# Editing a helical minibinder against phosphoribosylanthranilate isomerase

The target is phosphoribosylanthranilate isomerase from Bacteriovoracales, an enzyme of tryptophan biosynthesis.

Target sequence: MRFVLEGIYDKRGFKFANEMAKGAYGFDFRPRSFNFIQGYVIEELLKESLLKLEDIIELHFENDAPFVVDSIIEQVAKIHPNIRINYGTSGLHTKEELERSGKPFSIIFDISDSQVYEKIQSHLCQSVVFLYDDIHQMAQQGQLNSFIVNFYTKVMSSKNEKFELGMKLNWDSNLSIGIIEQLDPDYIKFEISSQVERCYRNIDVPKLSEYFGATIKALAI

The site is mostly loops, with target P31, R32, F36, Q38, N63 to A65 and R198 to N202. Target helices contribute Y40, F67 and V68. The binder has 65 residues in two helices.

Starting binder: GDEEEIEELEEELEELEEVLEELAERIAEVADDPDGDREEYDNILEHYAAVVDRYIEVYAAKEAA

Predicted starting complex, target first:
């Protein structure tokens, strides 16, 4: 099981991801997000870091124009030219906009998005991320099994073995091993939030470690 | 801490939050525009970063009070 820490804004979160999340690092460039950062921040973090070729840097954008997106990718590539970069989207882009970008992307599954399956079927879509609390709610309503069958029918027959399933947890999610076993995700994703901070932009590393450890234990992974 | 000082710092934090929200909206509008002004984008980002630094500074002062 691979882990991704999202919303990294300083050395403390980056070090935690390096040591505990095993080299998957999420950075948020959405201006309205809680963890919004600028390009110089990711540049500083990467210059001081020893990264492996298997490490993944996820960059999260909204409807950003190419001059923004390309600038950030270029900064990362200057420091680590062979690192894998994953372009994350919150689903605000249309399928046409995502394909026009020409960049491989990951998408958060949103059942209310009329294009969700078309976006996932795109040859540029490398991964889909399910929100754990949404999946948990489906399971409580007796709908999870039929959802999984329908999802696999519509999507997975058109995807190769490199396509990945992710699941994003909240720190206070009501965790069930059965849900993880049924969906069988390739990775689990966490985001820095006020629940693991002392205050805005001040990560409480002991608390982050405690919540992460409790989550791993509850999921028997 | 001085209760009046803490209240003043809390009010400043609320004001800074509003400024961050306004700047974030401005940044998003420029960033979303394919013909967006790179210099304007960079200038607003610099202002945003300064406000974040101020917010962290004020919060630390409140906690010390």
């Amino acid at each position: 099981m691979r882990f991704v820490l999202e919303g990294i804004y300083d050395k403390r979160g980056f070090k935690f991801a390096n040591e505990m999340a095993k080299g998957a690092y999420g950075f948020d460039f959405r201006p309205r997000s809680f963890n919004f950062i600028q390009g110089y921040v990711i540049e500083e973090l990467l210059k001081e870091s020893l990264l492996k070729l298997e490490d993944i840097i996820e960059l999260h954008f909204e409807n950003d124009a190419p001059f923004v997106v390309d600038s950030i990718i270029e900064q990362v590539a200057k420091i680590h030219p062979n690192i894998r970069i994953n372009y994350g989207t919150s689903g605000l882009h249309t399928k046409e906009e995502l394909e026009r970008s020409g960049k491989p992307f990951s998408i958060i599954f949103d059942i209310s998005d009329s294009q969700v399956y078309e976006k996932i079927q795109s040859h540029l879509c490398q991964s889909v991320v399910f929100l754990y609390d949404d999946i948990h709610q489906m399971a409580q309503q007796g709908q999870l099994n039929s959802f999984i069958v329908n999802f696999y029918t519509k999507v997975m027959s058109s995807k190769n073995e490199k396509f990945e399933l992710g699941m994003k947890l909240n720190w206070d999610s009501n965790l069930s091993i059965g849900i993880i076993e049924q969906l069988d995700p390739d990775y689990i994703k966490f985001e820095i939030s006020s629940q693991v901070e002392r205050c805005y932009r001040n990560i409480d590393v002991p608390k982050l470690s405690e919540y992460f450890g409790a989550t791993i234990k509850a999921l028997a992974i | 801490g001085d209760e009046e000082e803490i209240e003043e710092l809390e009010e400043e934090l609320e004001e800074l939050e509003e400024v961050l929200e306004e700047l974030a909206e401005r940044i998003a509008e420029v960033a979303d525009d394919p013909d967006g002004d790179r210099e304007e984008y960079d200038n607003i980002l610099e202002h945003y970063a300064a406000v974040v630094d101020r917010y962290i500074e004020v919060y630390a002062a409140k906690e010390a009070a």

All structures and binding effects described here are predictions, not measurements. Each design is made from and compared with the reference, the best design so far, which begins as the starting binder. Edits always name binder residues.

## Design 1: Y59F

Y59, late in helix 2, rests against target C199. What happens without its hydroxyl?

Result: The design scores level with the reference and is not kept. F59 makes the same contact, suggesting that the ring suffices.

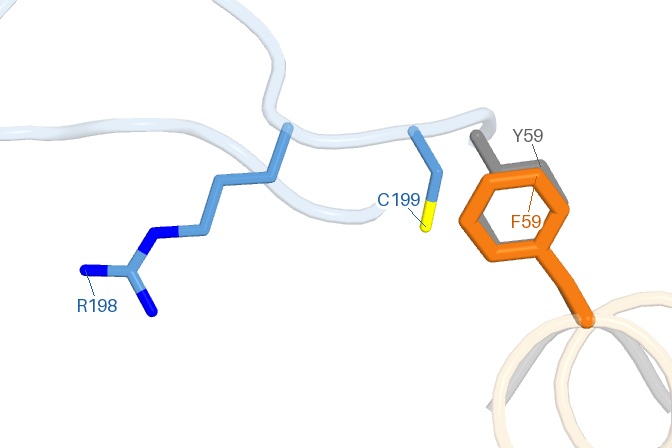
Y59F near target R198 and C199, with the old side chain gray, the new one orange and target residues blue. Each close-up shows one of several predicted models, with close polar atoms joined by dashes; the description keeps to bonds found in a majority of the models.

## Design 2: E25Y and I56V

E25 in helix 1 forms a salt bridge with target R32, and I56 in helix 2 lies against target R201. How do tyrosine and valine compare?

Result: The calculation disfavors the pair and cannot place the binder reliably. Losing the charge pairing, shortening the nonpolar side chain, or both could be responsible.

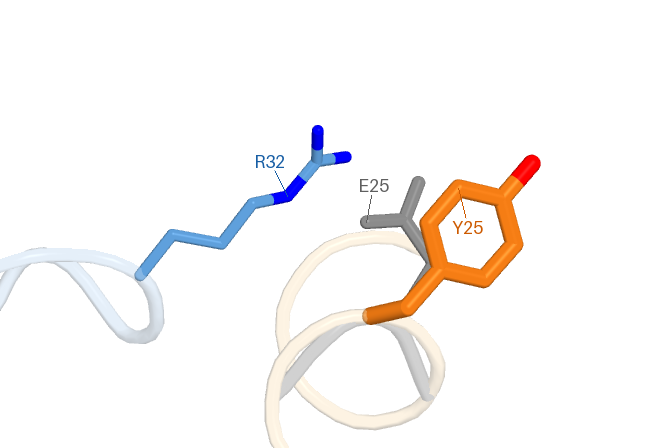
E25Y beside target R32.

## Design 3: A24I and Y41D

A24 in helix 1 touches target P31, while Y41 in helix 2 covers target F67 and V68. What follows from enlarging one and making the other acidic?

Result: This scores far below the reference, with no dependable pose. Aspartate probably suits the greasy patch poorly, though isoleucine may also crowd the proline.

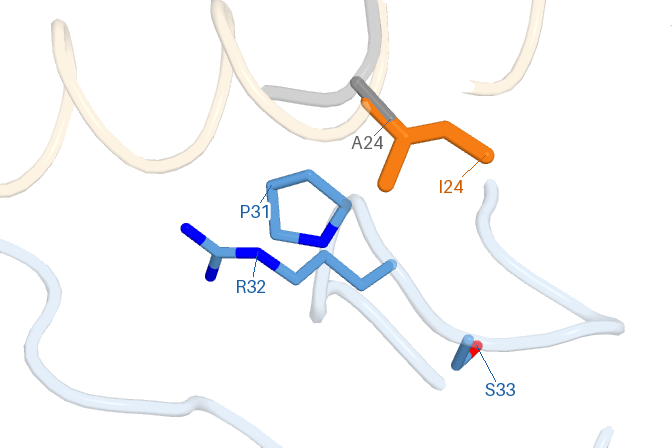
A24I, overlaid on the reference pose, near target P31, R32 and S33.

## Design 4: Y48E

Y48, midway along helix 2, packs against target F36. What does glutamate do in place of the ring?

Result: The calculation strongly favors it, and it becomes the reference. E48 still contacts target F36 and adds a hydrogen bond to target Q38. Binder L45 gains a backbone hydrogen bond with that glutamine, and binder L20 reaches target Y200, while binder A24 leaves target P31. Glutamate seems to suit a spot that is both aromatic and polar, offering carbons to the ring and a carboxylate to the amide.

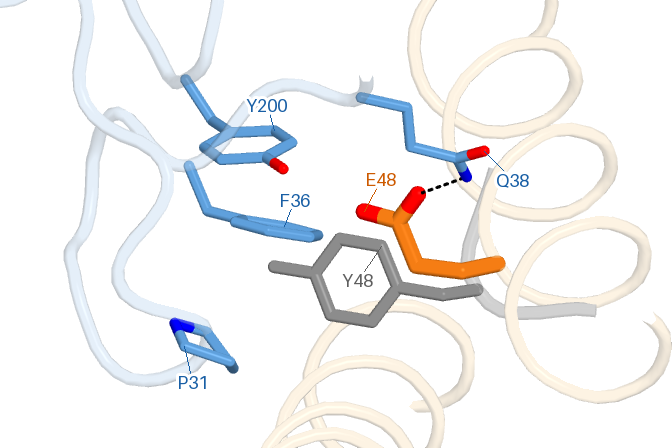
Y48E among target P31, F36, Q38 and Y200.

## Design 5: A31E

A31, near the end of helix 1, hydrogen-bonds to target A65, backbone to backbone. How does glutamate fare here?

Result: It falls far below the reference, and the binder's placement becomes uncertain. Such close backbone approach probably leaves little room for a charged side chain, especially near the target's acidic D64.

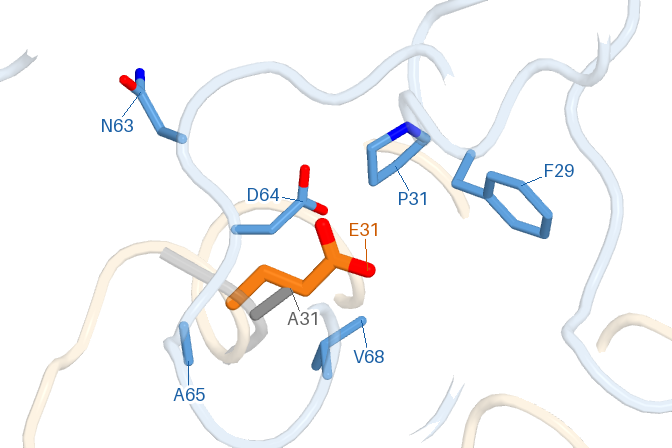
A31E with target F29, P31, N63, D64, A65 and V68.

## Design 6: L45K and I56D

In helix 2, L45 contacts target F36 and Q38, with a backbone hydrogen bond to the latter, and I56 meets target R201. What if both become charged?

Result: The pair is heavily disfavored, and no trustworthy pose emerges. Nonpolar packing is probably lost, but the edits' effects cannot be separated.

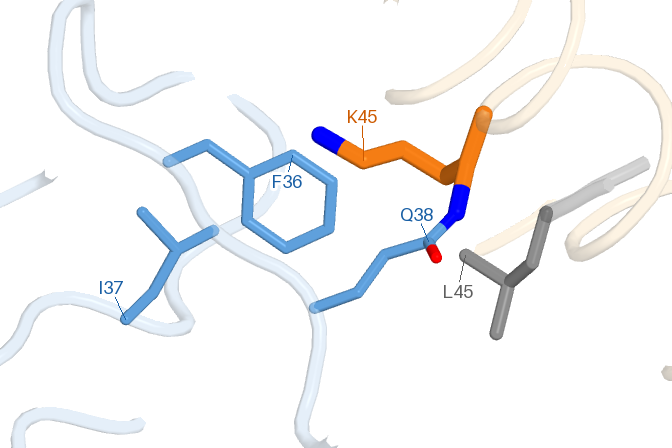
L45K near target F36, I37 and Q38.

## Design 7: A31I

A31 meets target A65 through its backbone. What does a larger, uncharged side chain do?

Result: It scores below the reference. I31 keeps the hydrogen bond and adds packing with target P31, D64 and V68, but binder L45 loses target F36. Together with A31E, this suggests that bulk here disturbs the fit, even when it adds contacts.

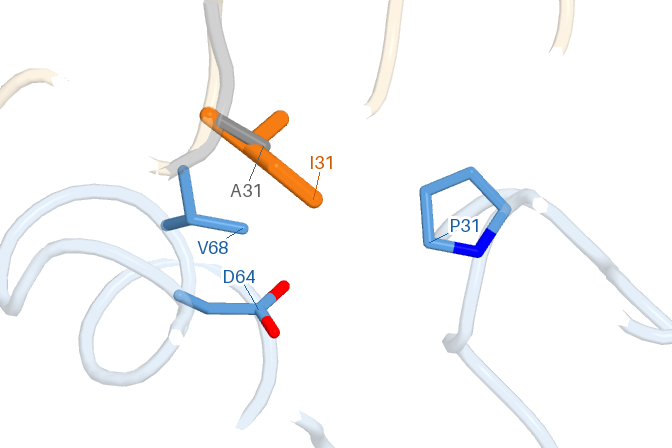
A31I among target P31, D64 and V68.

## Design 8: A49F

A49 in helix 2 sits against target Y40. How does a ring compare with its methyl group?

Result: The calculation disfavors it by a wide margin. F49 still touches target Y40, so the contacts alone do not explain the drop. The space may suit only a small residue.

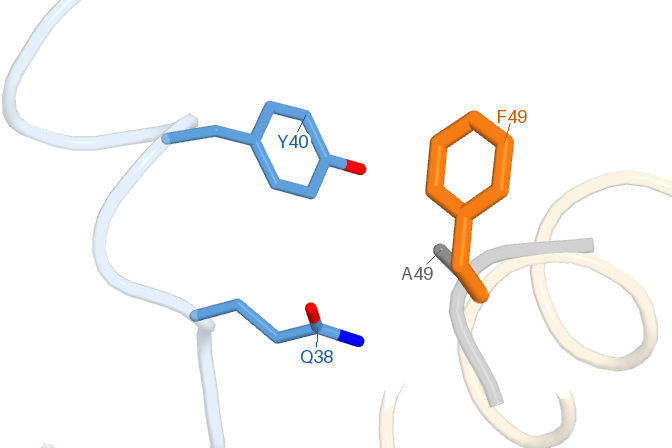
A49F beside target Q38 and Y40.

## Design 9: Y41L and A49F

Y41 lies on target F67 and V68, and A49 on target Y40. What happens when one shrinks as the other grows?

Result: The design ends up far below the reference, in a different pose. L41 has no consistent partner, and F49 moves to target K11 and R12. Since A49F alone is already costly, the leucine's share is unclear.

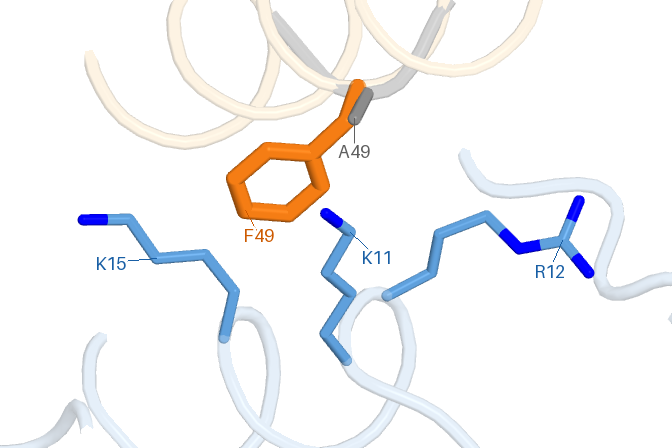
A49F near target K11, R12 and K15, with the reference binder overlaid on this design's pose.

## Design 10: D33R

D33, in the loop between the helices, only grazes target A65 and F67. Does reversing its charge matter?

Result: The edit is strongly disfavored. The arginine just brushes target A65, and binder D32 loses target N63. These small shifts hardly explain the effect; aspartate may help shape the binder's turn.

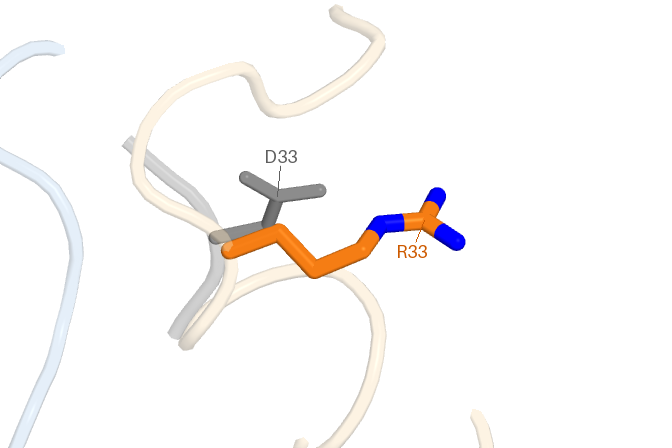
D33R, with no target residue close enough to draw.

## Design 11: Y41M

Y41 presents its ring to target F67 and V68. How does flexible, nonpolar methionine compare?

Result: It scores far below the reference and yields no reliable pose. Hydrophobicity alone appears insufficient, and this patch may need a broad, rigid ring.

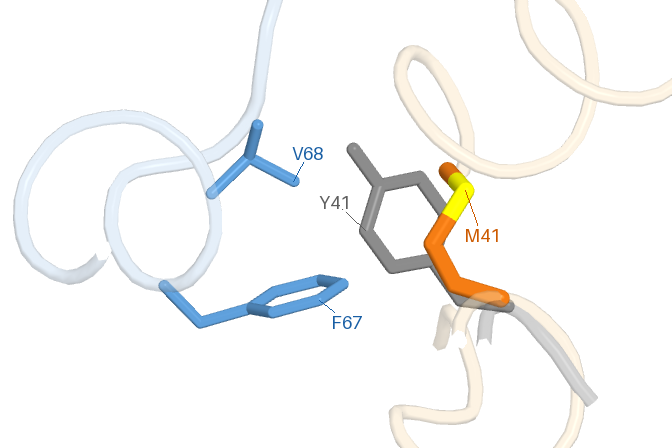
Y41M, overlaid on the reference pose, beside target F67 and V68.

## Design 12: V52L and Y55H

In helix 2, V52 lightly contacts target Y200 and R201, and Y55 packs against target Y200. What do leucine and histidine bring?

Result: The calculation sharply disfavors the combination. L52 now packs against both target residues and H55 retains target Y200, so no lost contact explains it. Crowding by leucine is possible, but is not tested alone.

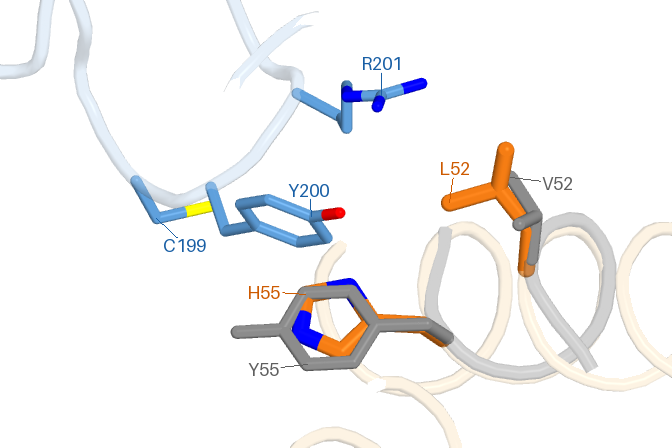
V52L and Y55H with target C199, Y200 and R201.

## Design 13: D32A and Y55H

D32 ends helix 1, touching target N63 and lying near the like charge of target D64. Y55 meets target Y200. What comes of removing the charge and shrinking the ring?

Result: The score is about unchanged, and the reference stays. A32 only skims target N63 to A65, H55 keeps target Y200, and binder I56 loses target R201. Histidine looks tolerable, which casts suspicion on V52L in design 12, although the present edits could offset each other.

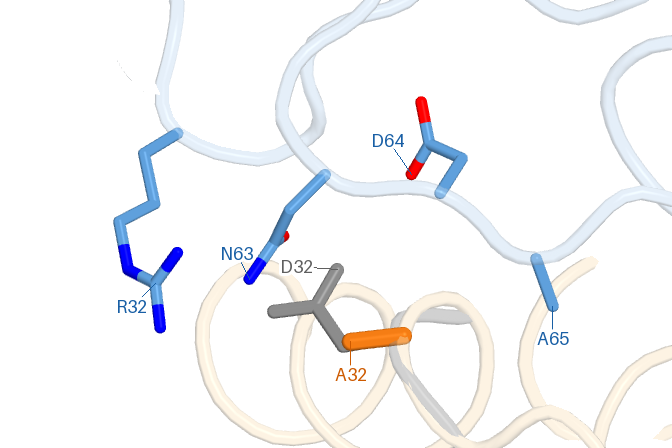
D32A near target R32, N63, D64 and A65.

## Design 14: V30L and D32S

V30 in helix 1 makes glancing contact with target F67, and D32 touches target N63 close to target D64. How do leucine and serine fare?

Result: The pair scores above the reference and replaces it. L30 remains marginal to target F67, and S32 keeps target N63. Binder P34 gains target A65, while binder L45 loses target F36. Relief of charge repulsion is a plausible reason, but neither edit is isolated.

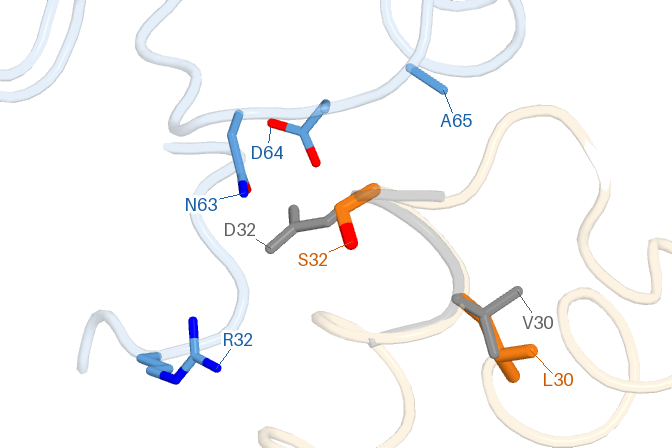
D32S and V30L with target R32, N63, D64 and A65.

## Design 15: I56T

I56 leans on target R201. What does smaller, more polar threonine do?

Result: The calculation disfavors it. T56 holds no lasting contact with the target. Isoleucine probably has the reach and nonpolar surface to meet the arginine's carbon chain, which also fits the designs containing I56V and I56D.

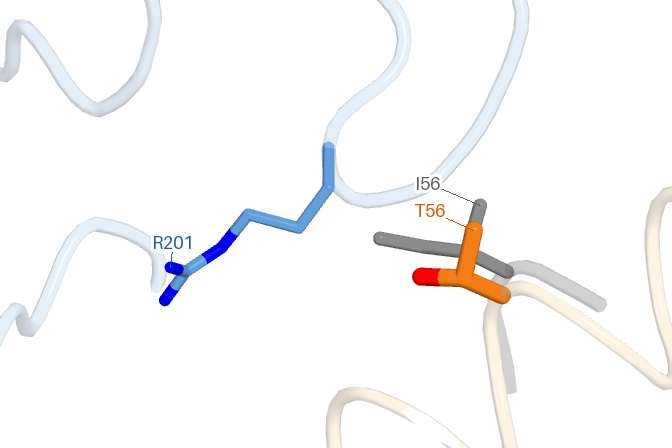
I56T beside target R201.

## Design 16: E25R and Y59V

E25 packs against and forms a salt bridge with target R32, while Y59 covers target C199. What if the charge is reversed and the ring removed?

Result: This lands far below the reference, without a credible pose. Repulsion between arginines and lost packing are both plausible causes.

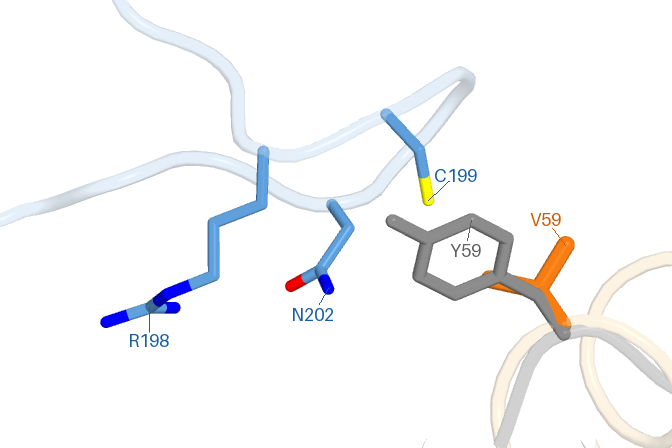
Y59V, overlaid on the reference pose, near target R198, C199 and N202.

## Design 17: Y59F

Y59 still contacts target C199. How does phenylalanine compare now that the reference has changed?

Result: The calculation has no clear preference, so tyrosine stays. F59 preserves the contact, and the hydroxyl again seems dispensable.

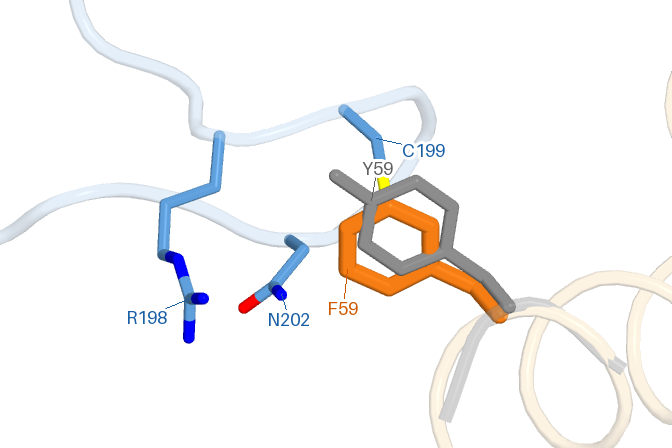
Y59F with target R198, C199 and N202.

## Design 18: S32A

S32 lies against target N63. What happens if it is trimmed to alanine?

Result: The two designs score about the same, and serine is retained. A32 also touches target N63, suggesting that either small, neutral residue will do.

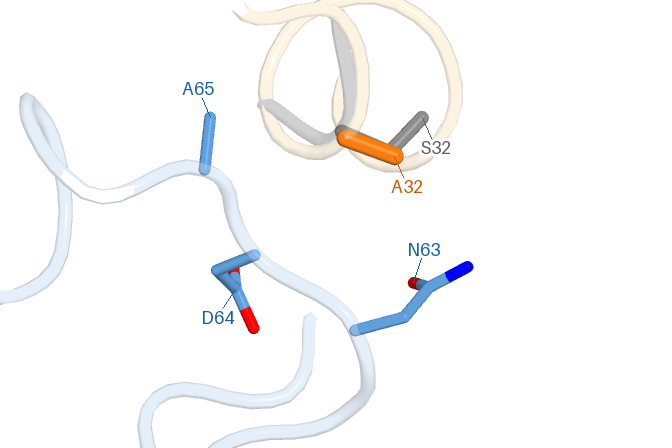
S32A near target N63, D64 and A65.

## What the target wants from a binder

Design 14 is the best overall, carrying Y48E, V30L and D32S. It scores far above the start, with a confidently predicted interface.

Final binder: GDEEEIEELEEELEELEEVLEELAERIAELASDPDGDREEYDNILEHEAAVVDRYIEVYAAKEAA

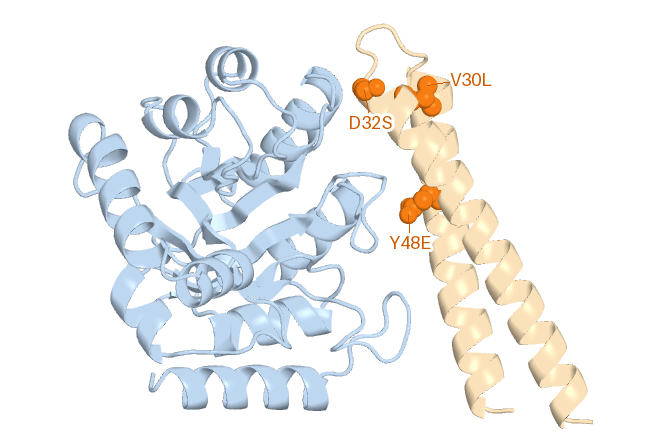
The final complex, with the target pale blue, the binder pale orange and side chains that differ from the start as orange spheres.

Along binder helix 2, the predictions favor glutamate at 48 against target F36 and Q38, the clearest gain. They also favor tyrosine at 41 on target F67 and V68, alanine at 49 against target Y40, and isoleucine at 56 on target R201. Either tyrosine or phenylalanine at 59 serves for target C199.

In helix 1, they favor alanine at 31, where the backbone meets target A65. Evidence from paired edits also points to a small, neutral residue at 32 near target D64 and glutamate at 25 opposite target R32, and to keeping L45 and V52 in helix 2. Binder L20 and Y55 on target Y200, I27 and A28 on target P31, and R38 on target F67 support the modelled interface, though none is edited alone.

The predictions argue against bulk at binder positions 31 and 49, losing the ring at 41, a shorter polar residue at 56, and arginine at 33. Extra contacts alone do not ensure better predicted binding.